# A minibinder against a bacterial GST N-terminal domain-containing protein

Target, from Gammaproteobacteria: MILYGSDTSPYVRRLRMYCSLHELSYEYRIINIFDPNERKILIEHNPARKIPFLICAEQVICDSNTIARYLQDKFSLPHLNWDQENLLTTINACNDSLVEMLLGQRSDLDTQGDVLFFNLQRERITETLTYLDKQCTTDVFLNCEYLQISLYCLLDWIQFRNLADLSTHHGLQAHLEKWNSHAIAQQTDPRS

Starting binder: MNSFEELSKKYREKYNPENEEDAKKVLRKKIKKFGYSDKEIEKLFKEVSFDDLFEAVETGADV

Predicted structure:
């Protein structure tokens, strides 16, 4: 199976870490957006024009969470329960809002300005980080490897891109420190 | 052949660059926001056409 991704994407990194943790064999292919031939591959396989996407047995699976569920079915790995799905949705909401802020900055918009769109993104980021700070120590969260990996990828990406201040979120900092020492996190570090 | 002189009407109308260096100036500003170094950007100018660079920064989702 072939995973198309990039080294800097937290959504791709979730799957690279998850596959490594369970010793799943896959071919990893980078799509460089500045290479027109590699952009063609993305356009031809994913109408959303996003990475990651997985090709397995001629089937294309798009979206990081859909790929994770596909891997869980294919390799008989534990599924998320509904409480865990809600936590994953919360992690994704935070991650997606930070992507909107990053794209706003790249669009030369004032992402700190008092406008509806960015006010909502900043509020969501604040509220979800506060919520996840409390939730990342619960048994519901700690009993799911994919949740732990997904939160780590978000937090390390926040530091990598300097997107939010985590200094008041001691639960999130402890979670980040726990996984920073793990071999699969070090092997997927976007800084190297 | 100079890839600036082949710049498509779409990007000429949007950015109105006066010359090759003006087009590079616009692209440097945008590509830096993706986290690329000056050295990496100069390599892109050697390897990729201006049309493809503008399309990448206009539609790229490299996070």

The site combines nonpolar side chains, including the target's Ile33, Phe34 and Pro36, with its charged Arg39, Arg106 and Asp108. The starting binder surrounded the target's Phe34 with Ile31, Tyr36, Leu44, Leu53, Ala56 and Val57. Its Glu55 paired with the target's Arg39, its Lys30 and Lys33 with Asp108, and its terminal Val63 lay against Ser9 and Val99.

All structures and shifts in binding described here were computed, not measured. Each step was compared with the baseline, the best design up to that point.

## Step 1: K29R

K29R left predicted affinity about the same. In the binder's second helix, Lys29 had only grazed the target's Asp108, whereas arginine formed a salt bridge with it. Other lysines already served that carboxylate, so another partner may have added little. The change was not kept.

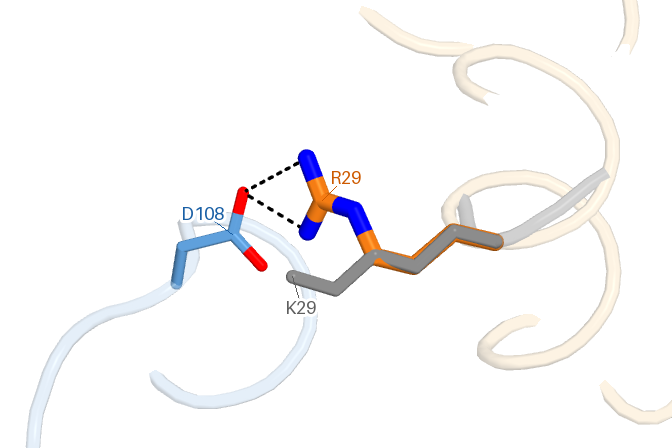
K29R beside the target's Asp108, with the old side chain gray, the new one orange and target residues blue. The close-ups each come from a single predicted structure, whose polar contacts are dashed; the text goes by what most predictions agree on, which may be fewer bonds.

## Step 2: E55D/A56Y

Predicted affinity was lower with E55D/A56Y, and no reliable bound structure emerged. Both positions lie in the binder's fourth helix. The shorter aspartate may have reached the target's Arg39 poorly, or tyrosine may have crowded its Phe34, where alanine had fitted. The two effects could not be separated.

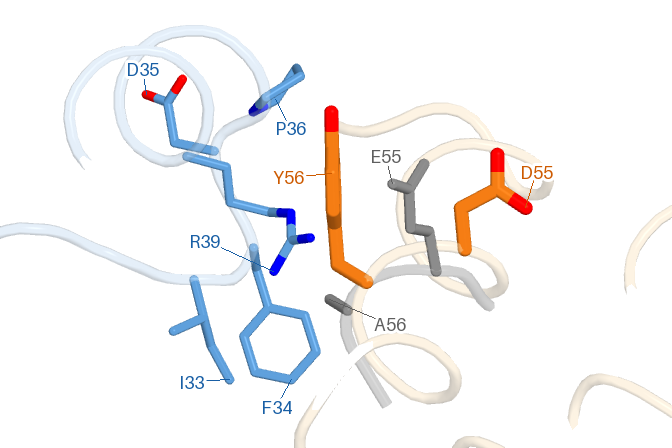
E55D/A56Y laid onto the earlier pose, near the target's Ile33, Phe34, Pro36 and Arg39.

## Step 3: I31R/Y36F

I31R/Y36F gave much lower predicted affinity and an uncertain placement. The binder's Ile31, in the second helix, and Tyr36, in the following loop, had both touched the target's Phe34. Putting a charge into this nonpolar cluster was a plausible cost, though the lost hydroxyl could also have mattered.

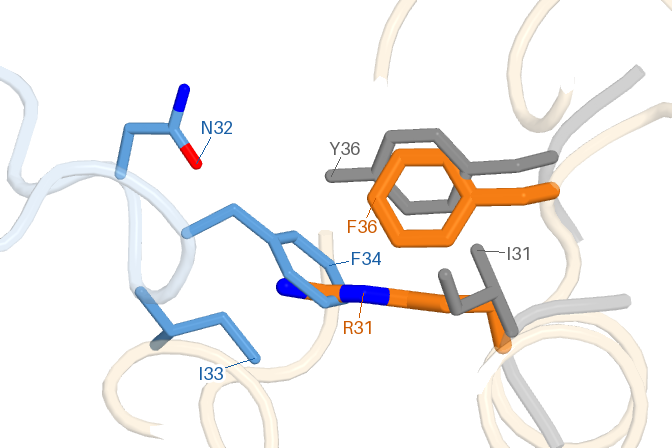
I31R/Y36F laid onto the earlier pose, beside the target's Asn32, Ile33 and Phe34.

## Step 4: E55G

With E55G, predicted affinity was lower and the complex could not be modelled confidently. Glycine cannot make the salt bridge that the binder's Glu55 had formed with the target's Arg39, and it may also have loosened the helix.

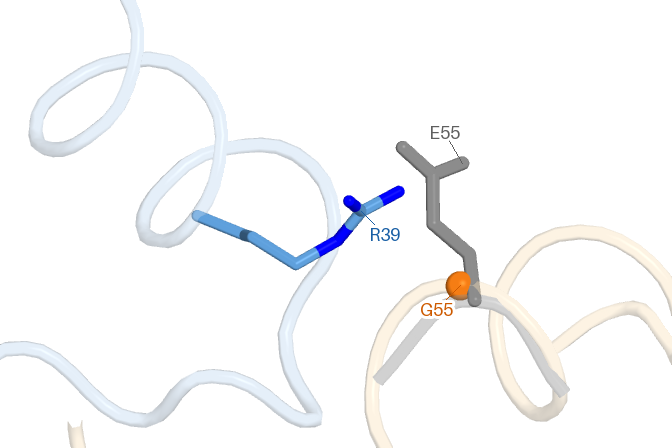
E55G near the target's Arg39.

## Step 5: E55I/D62N

E55I/D62N lowered predicted affinity, leaving the binding geometry unresolved. Isoleucine removed the charge facing the target's Arg39. Asparagine neutralized Asp62 in the binder's tail, which had hydrogen-bonded to the target's Thr8 and touched its Ile33. Either loss could have been responsible.

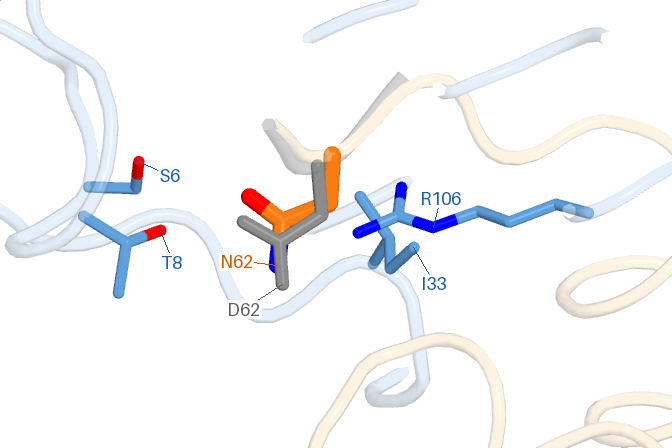
D62N among the target's Ser6, Thr8, Ile33 and Arg106.

## Step 6: I31V/T59N

For I31V/T59N, predicted affinity was lower, with no dependable pose. Valine offered less nonpolar surface to the target's Phe34, while asparagine replaced the hydroxyl through which the binder's Thr59, ending the fourth helix, probably bonded to Arg39. Neither change was tested alone.

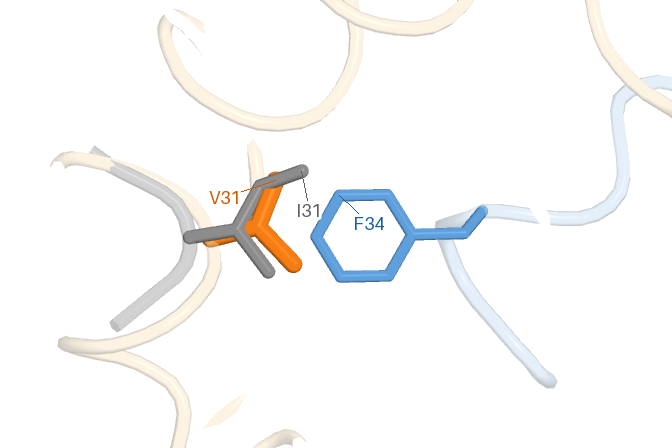
I31V beside the target's Phe34.

## Step 7: D62E

D62E resulted in lower predicted affinity and a doubtful pose. The binder's tail kept its charge but gained a methylene group, suggesting that aspartate's shorter reach suited the space by the target's Thr8 and Ile33. The starting design remained the baseline.

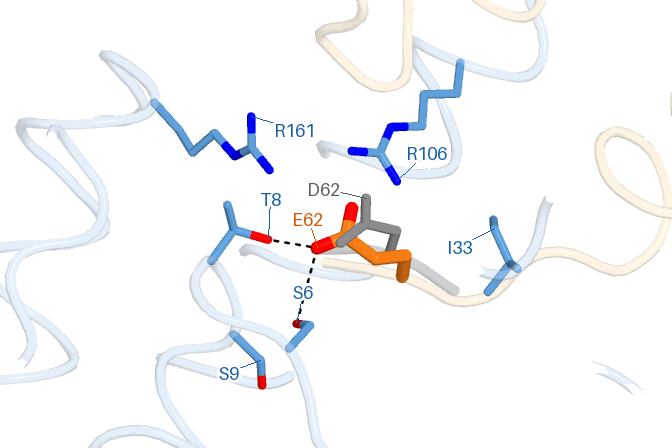
D62E near the target's Ser6, Thr8, Ile33 and Arg106.

## Step 8: K29N

Predicted affinity was essentially unchanged by K29N. The binder's asparagine made no lasting contact with the target, giving up lysine's marginal approach to Asp108. Together with step 1, this suggested a tolerant position at the rim. The baseline stood.

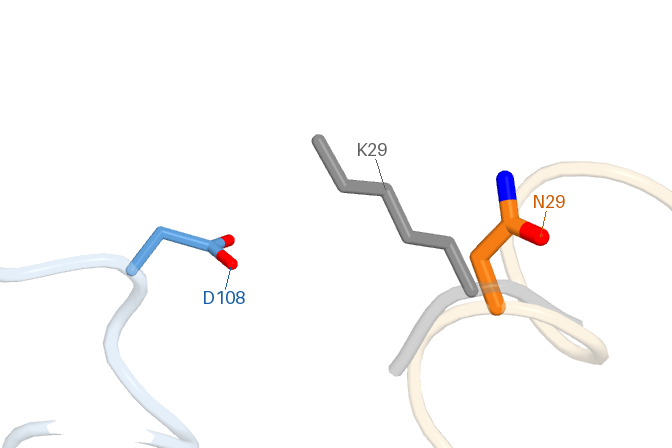
K29N near the target's Asp108.

## Step 9: G60F

G60F made predicted affinity much higher. Gly60, just beyond the binder's fourth helix, had scarcely reached the target's Ile33. Phenylalanine nestled against Ile33, Leu42, Ile43, Arg39 and Arg49, apparently filling a vacant nonpolar patch flanked by arginines, whose long side chains suit an aromatic neighbor. The binder's Asp52 also gained a salt bridge and a backbone hydrogen bond with Arg39. This became the baseline.

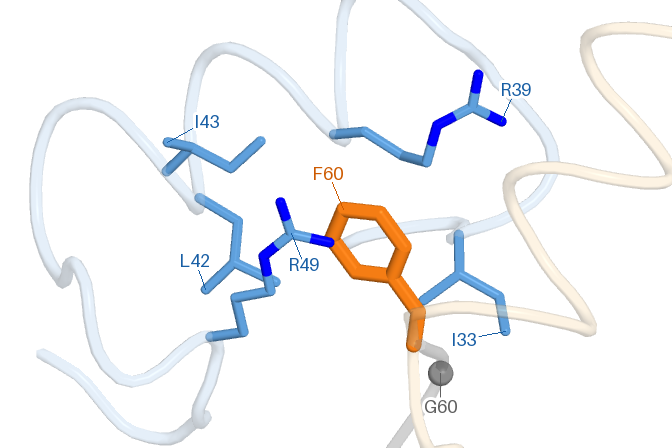
G60F among the target's Ile33, Arg39, Leu42, Ile43 and Arg49.

## Step 10: D52K

With D52K, predicted affinity was much lower and no trustworthy pose was found. In the binder's fourth helix, Asp52 had rested against the target's Pro36 and paired with Arg39. Reversing its charge probably turned that attraction into repulsion.

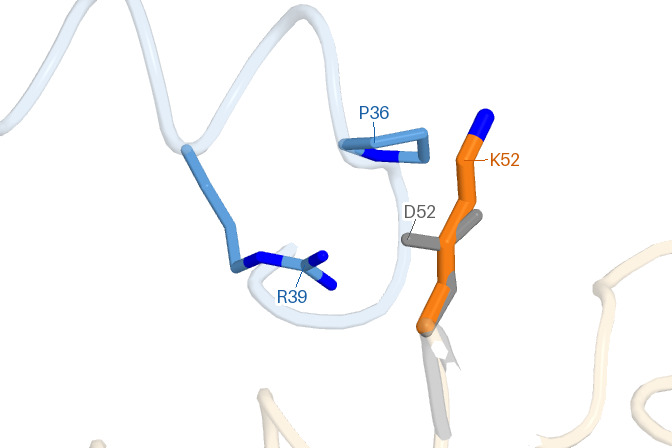
D52K laid onto the earlier pose, beside the target's Pro36 and Arg39.

## Step 11: K33E/A56W

K33E/A56W left predicted affinity much lower and the binder's position uncertain. Glutamate put a like charge where Lys33, in the binder's second helix, had paired with the target's Asp108. Tryptophan added bulk where alanine had sat against the target's Ile33 and Phe34. Repulsion, crowding or both could explain the result.

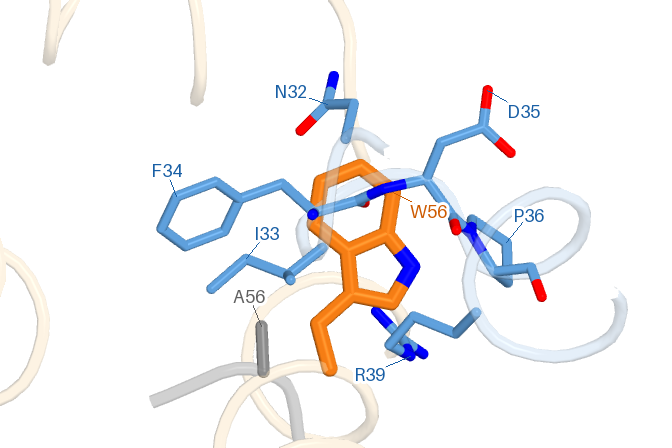
A56W laid onto the earlier pose, near the target's Ile33, Phe34, Pro36 and Arg39.

## Step 12: A56G

Predicted affinity was higher with A56G. Without its methyl group, binder position 56 only brushed the target's Ile33, Phe34 and Arg39, while the binder's Phe34 gained a backbone hydrogen bond to the target's Arg161. Glycine usually costs helix stability, but here it may have let the surfaces settle together, consistent with the setbacks in pairs containing tyrosine or tryptophan. The change joined G60F in the baseline.

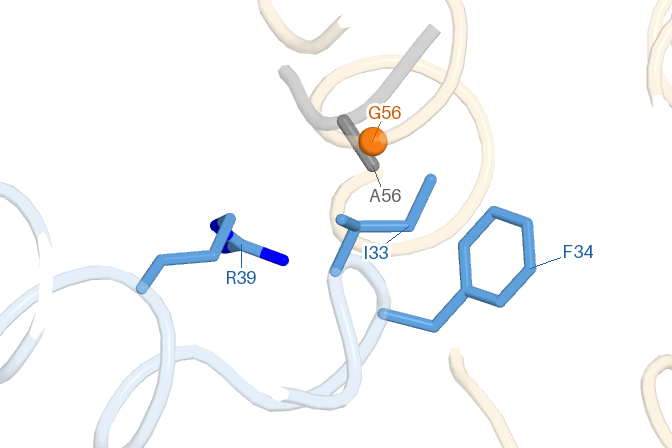
A56G beside the target's Ile33, Phe34 and Arg39.

## Step 13: F60A

F60A produced much lower predicted affinity. Alanine held none of the ring's contacts with the target, and the binder also lost hydrogen bonds from Asp52 to Arg39 and from Thr59 to Arg49. New contacts made by the tail did not compensate, suggesting that the ring also positioned its neighbors.

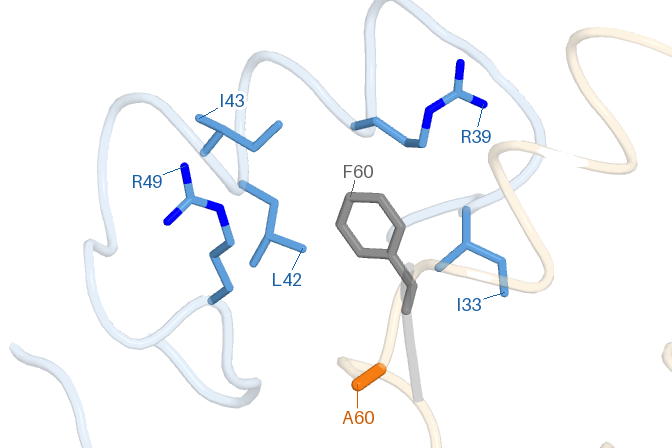
F60A among the target's Ile33, Arg39, Leu42, Ile43 and Arg49.

## Step 14: E18K

Predicted affinity was much lower after E18K. Neither side chain at this binder loop position made steady contact with the target. Elsewhere, hydrogen bonds to the target's Arg49 and Arg161 disappeared and one to Ser6 formed, but the contacts did not explain how so remote a change acted. It was not retained.

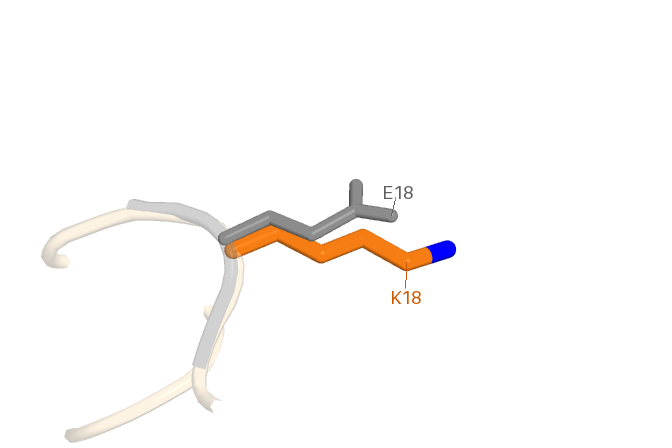
E18K, with the old binder laid onto the new pose and no target residue close enough to draw.

## Step 15: K33Q/F34R

The pair K33Q/F34R gave much lower predicted affinity. In the binder's second helix, glutamine lost lysine's salt bridge to the target's Asp108 and most contact with Arg106. Arginine gave up phenylalanine's fit against the target's Ile33 and brought a like charge near Arg106. Either change could have dominated.

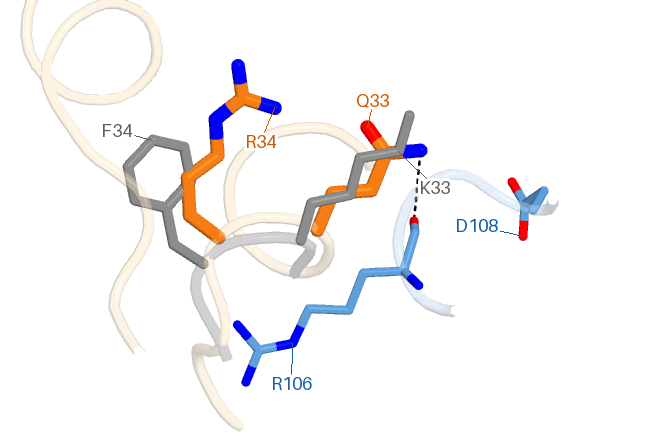
K33Q/F34R near the target's Arg106 and Asp108, with the old binder laid onto the new pose.

## Step 16: E18K/V48Y

With E18K/V48Y, predicted affinity was higher. The binder's Lys18 again stayed clear of the target. In the loop before the fourth helix, Val48 had just skimmed the target's Phe34; tyrosine lay along Phe34, Asp35 and Pro36 and hydrogen-bonded to Asn32 and Asp35. A ring with a polar tip suits such a mixed surface. Since E18K alone had been unfavorable, tyrosine probably supplied the gain. Both changes entered the baseline.

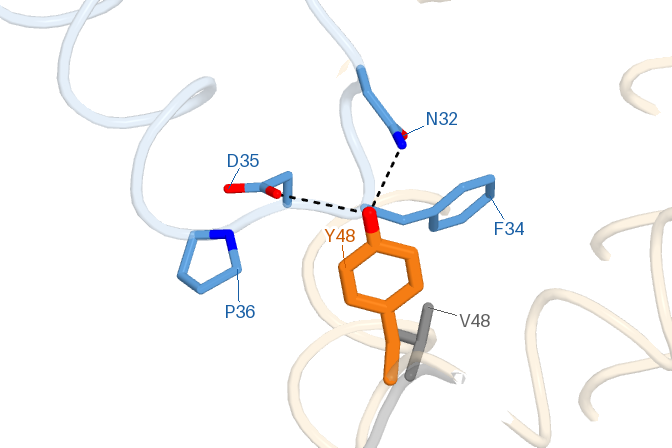
V48Y beside the target's Asn32, Phe34, Asp35 and Pro36.

## Step 17: K33W

K33W led to much lower predicted affinity. Tryptophan leaned on the target's Gln105 and Arg106 but lost the salt bridge to Asp108, and the binder's Thr59 no longer bonded to Arg49. The earlier pairs that replaced Lys33 also fared poorly, so its positive charge probably mattered more than added surface.

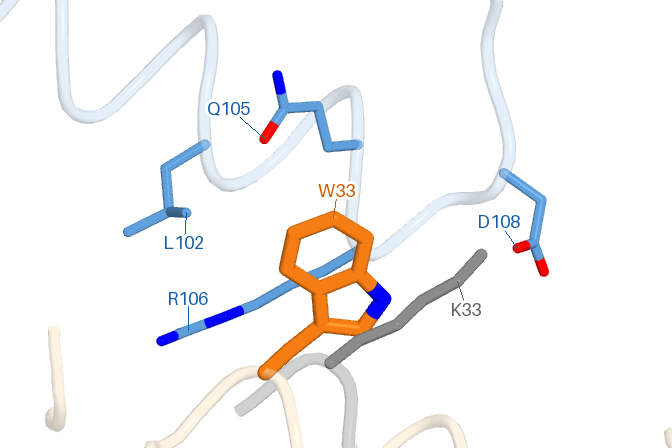
K33W among the target's Leu102, Gln105, Arg106 and Asp108.

## Step 18: F60G

Predicted affinity was lower with F60G. The restored glycine only grazed the target's Ile33, while the binder's Thr59 lost its bonds to Arg49 and its Ala61 left Leu103. Even with Gly56 and Tyr48 present, the ring appeared to matter, and it was retained.

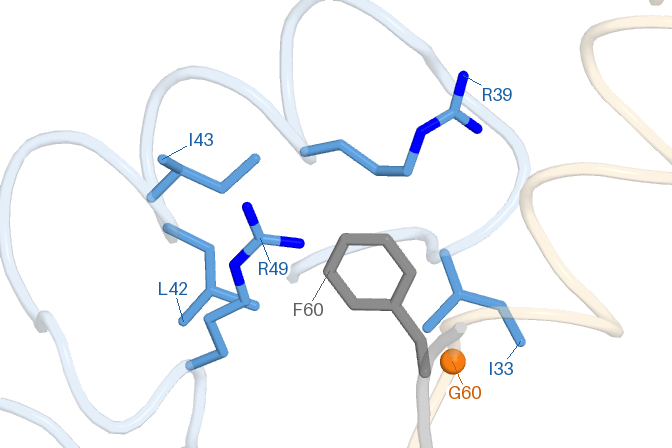
F60G among the target's Ile33, Arg39, Leu42, Ile43 and Arg49.

## The final design

The best design came from step 16 and carried E18K/V48Y/A56G/G60F. Its predicted affinity was much higher than at the start, and its interface was modelled with confidence.

Final binder: MNSFEELSKKYREKYNPKNEEDAKKVLRKKIKKFGYSDKEIEKLFKEYSFDDLFEGVETFADV

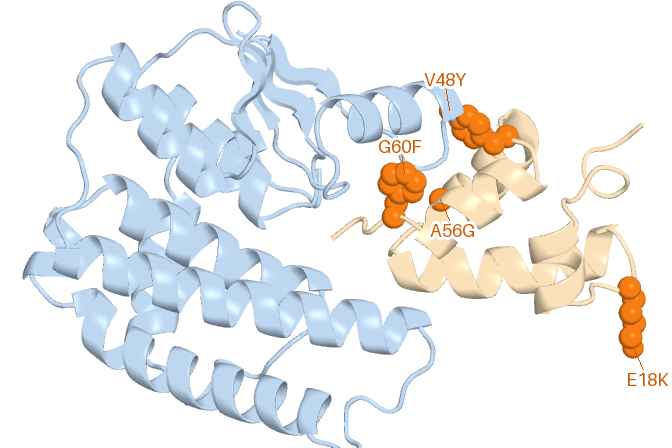
The final complex, with the target pale blue, the binder pale orange and side chains that differ from the start as orange spheres.

## What the target wants

The predictions favor an aromatic ring at binder position 60, against the target's Ile33, Leu42 and Ile43, and probably tyrosine at 48, beside Asn32 and Asp35. They favor nonpolar surroundings for the target's Phe34, supplied by binder positions 31, 36, 44, 53 and 57, with minimal bulk at 56. The binder's own Phe34 covered the target's Ile33 and Arg106, though it was never changed alone.

Around this core, the models prefer complementary charges: lysine at binder position 33 for the target's Asp108, and acids at 52 and probably 55 near Arg39. In the tail, aspartate was preferred to glutamate at 62.

The predictions argue against shrinking residue 60, reversing the charge at 52 or removing it at 33 and, less certainly, against charge at 31 or large rings at 56. An extra salt bridge from position 29 brought no evident benefit, and Lys18 was carried along without evidence that it helped.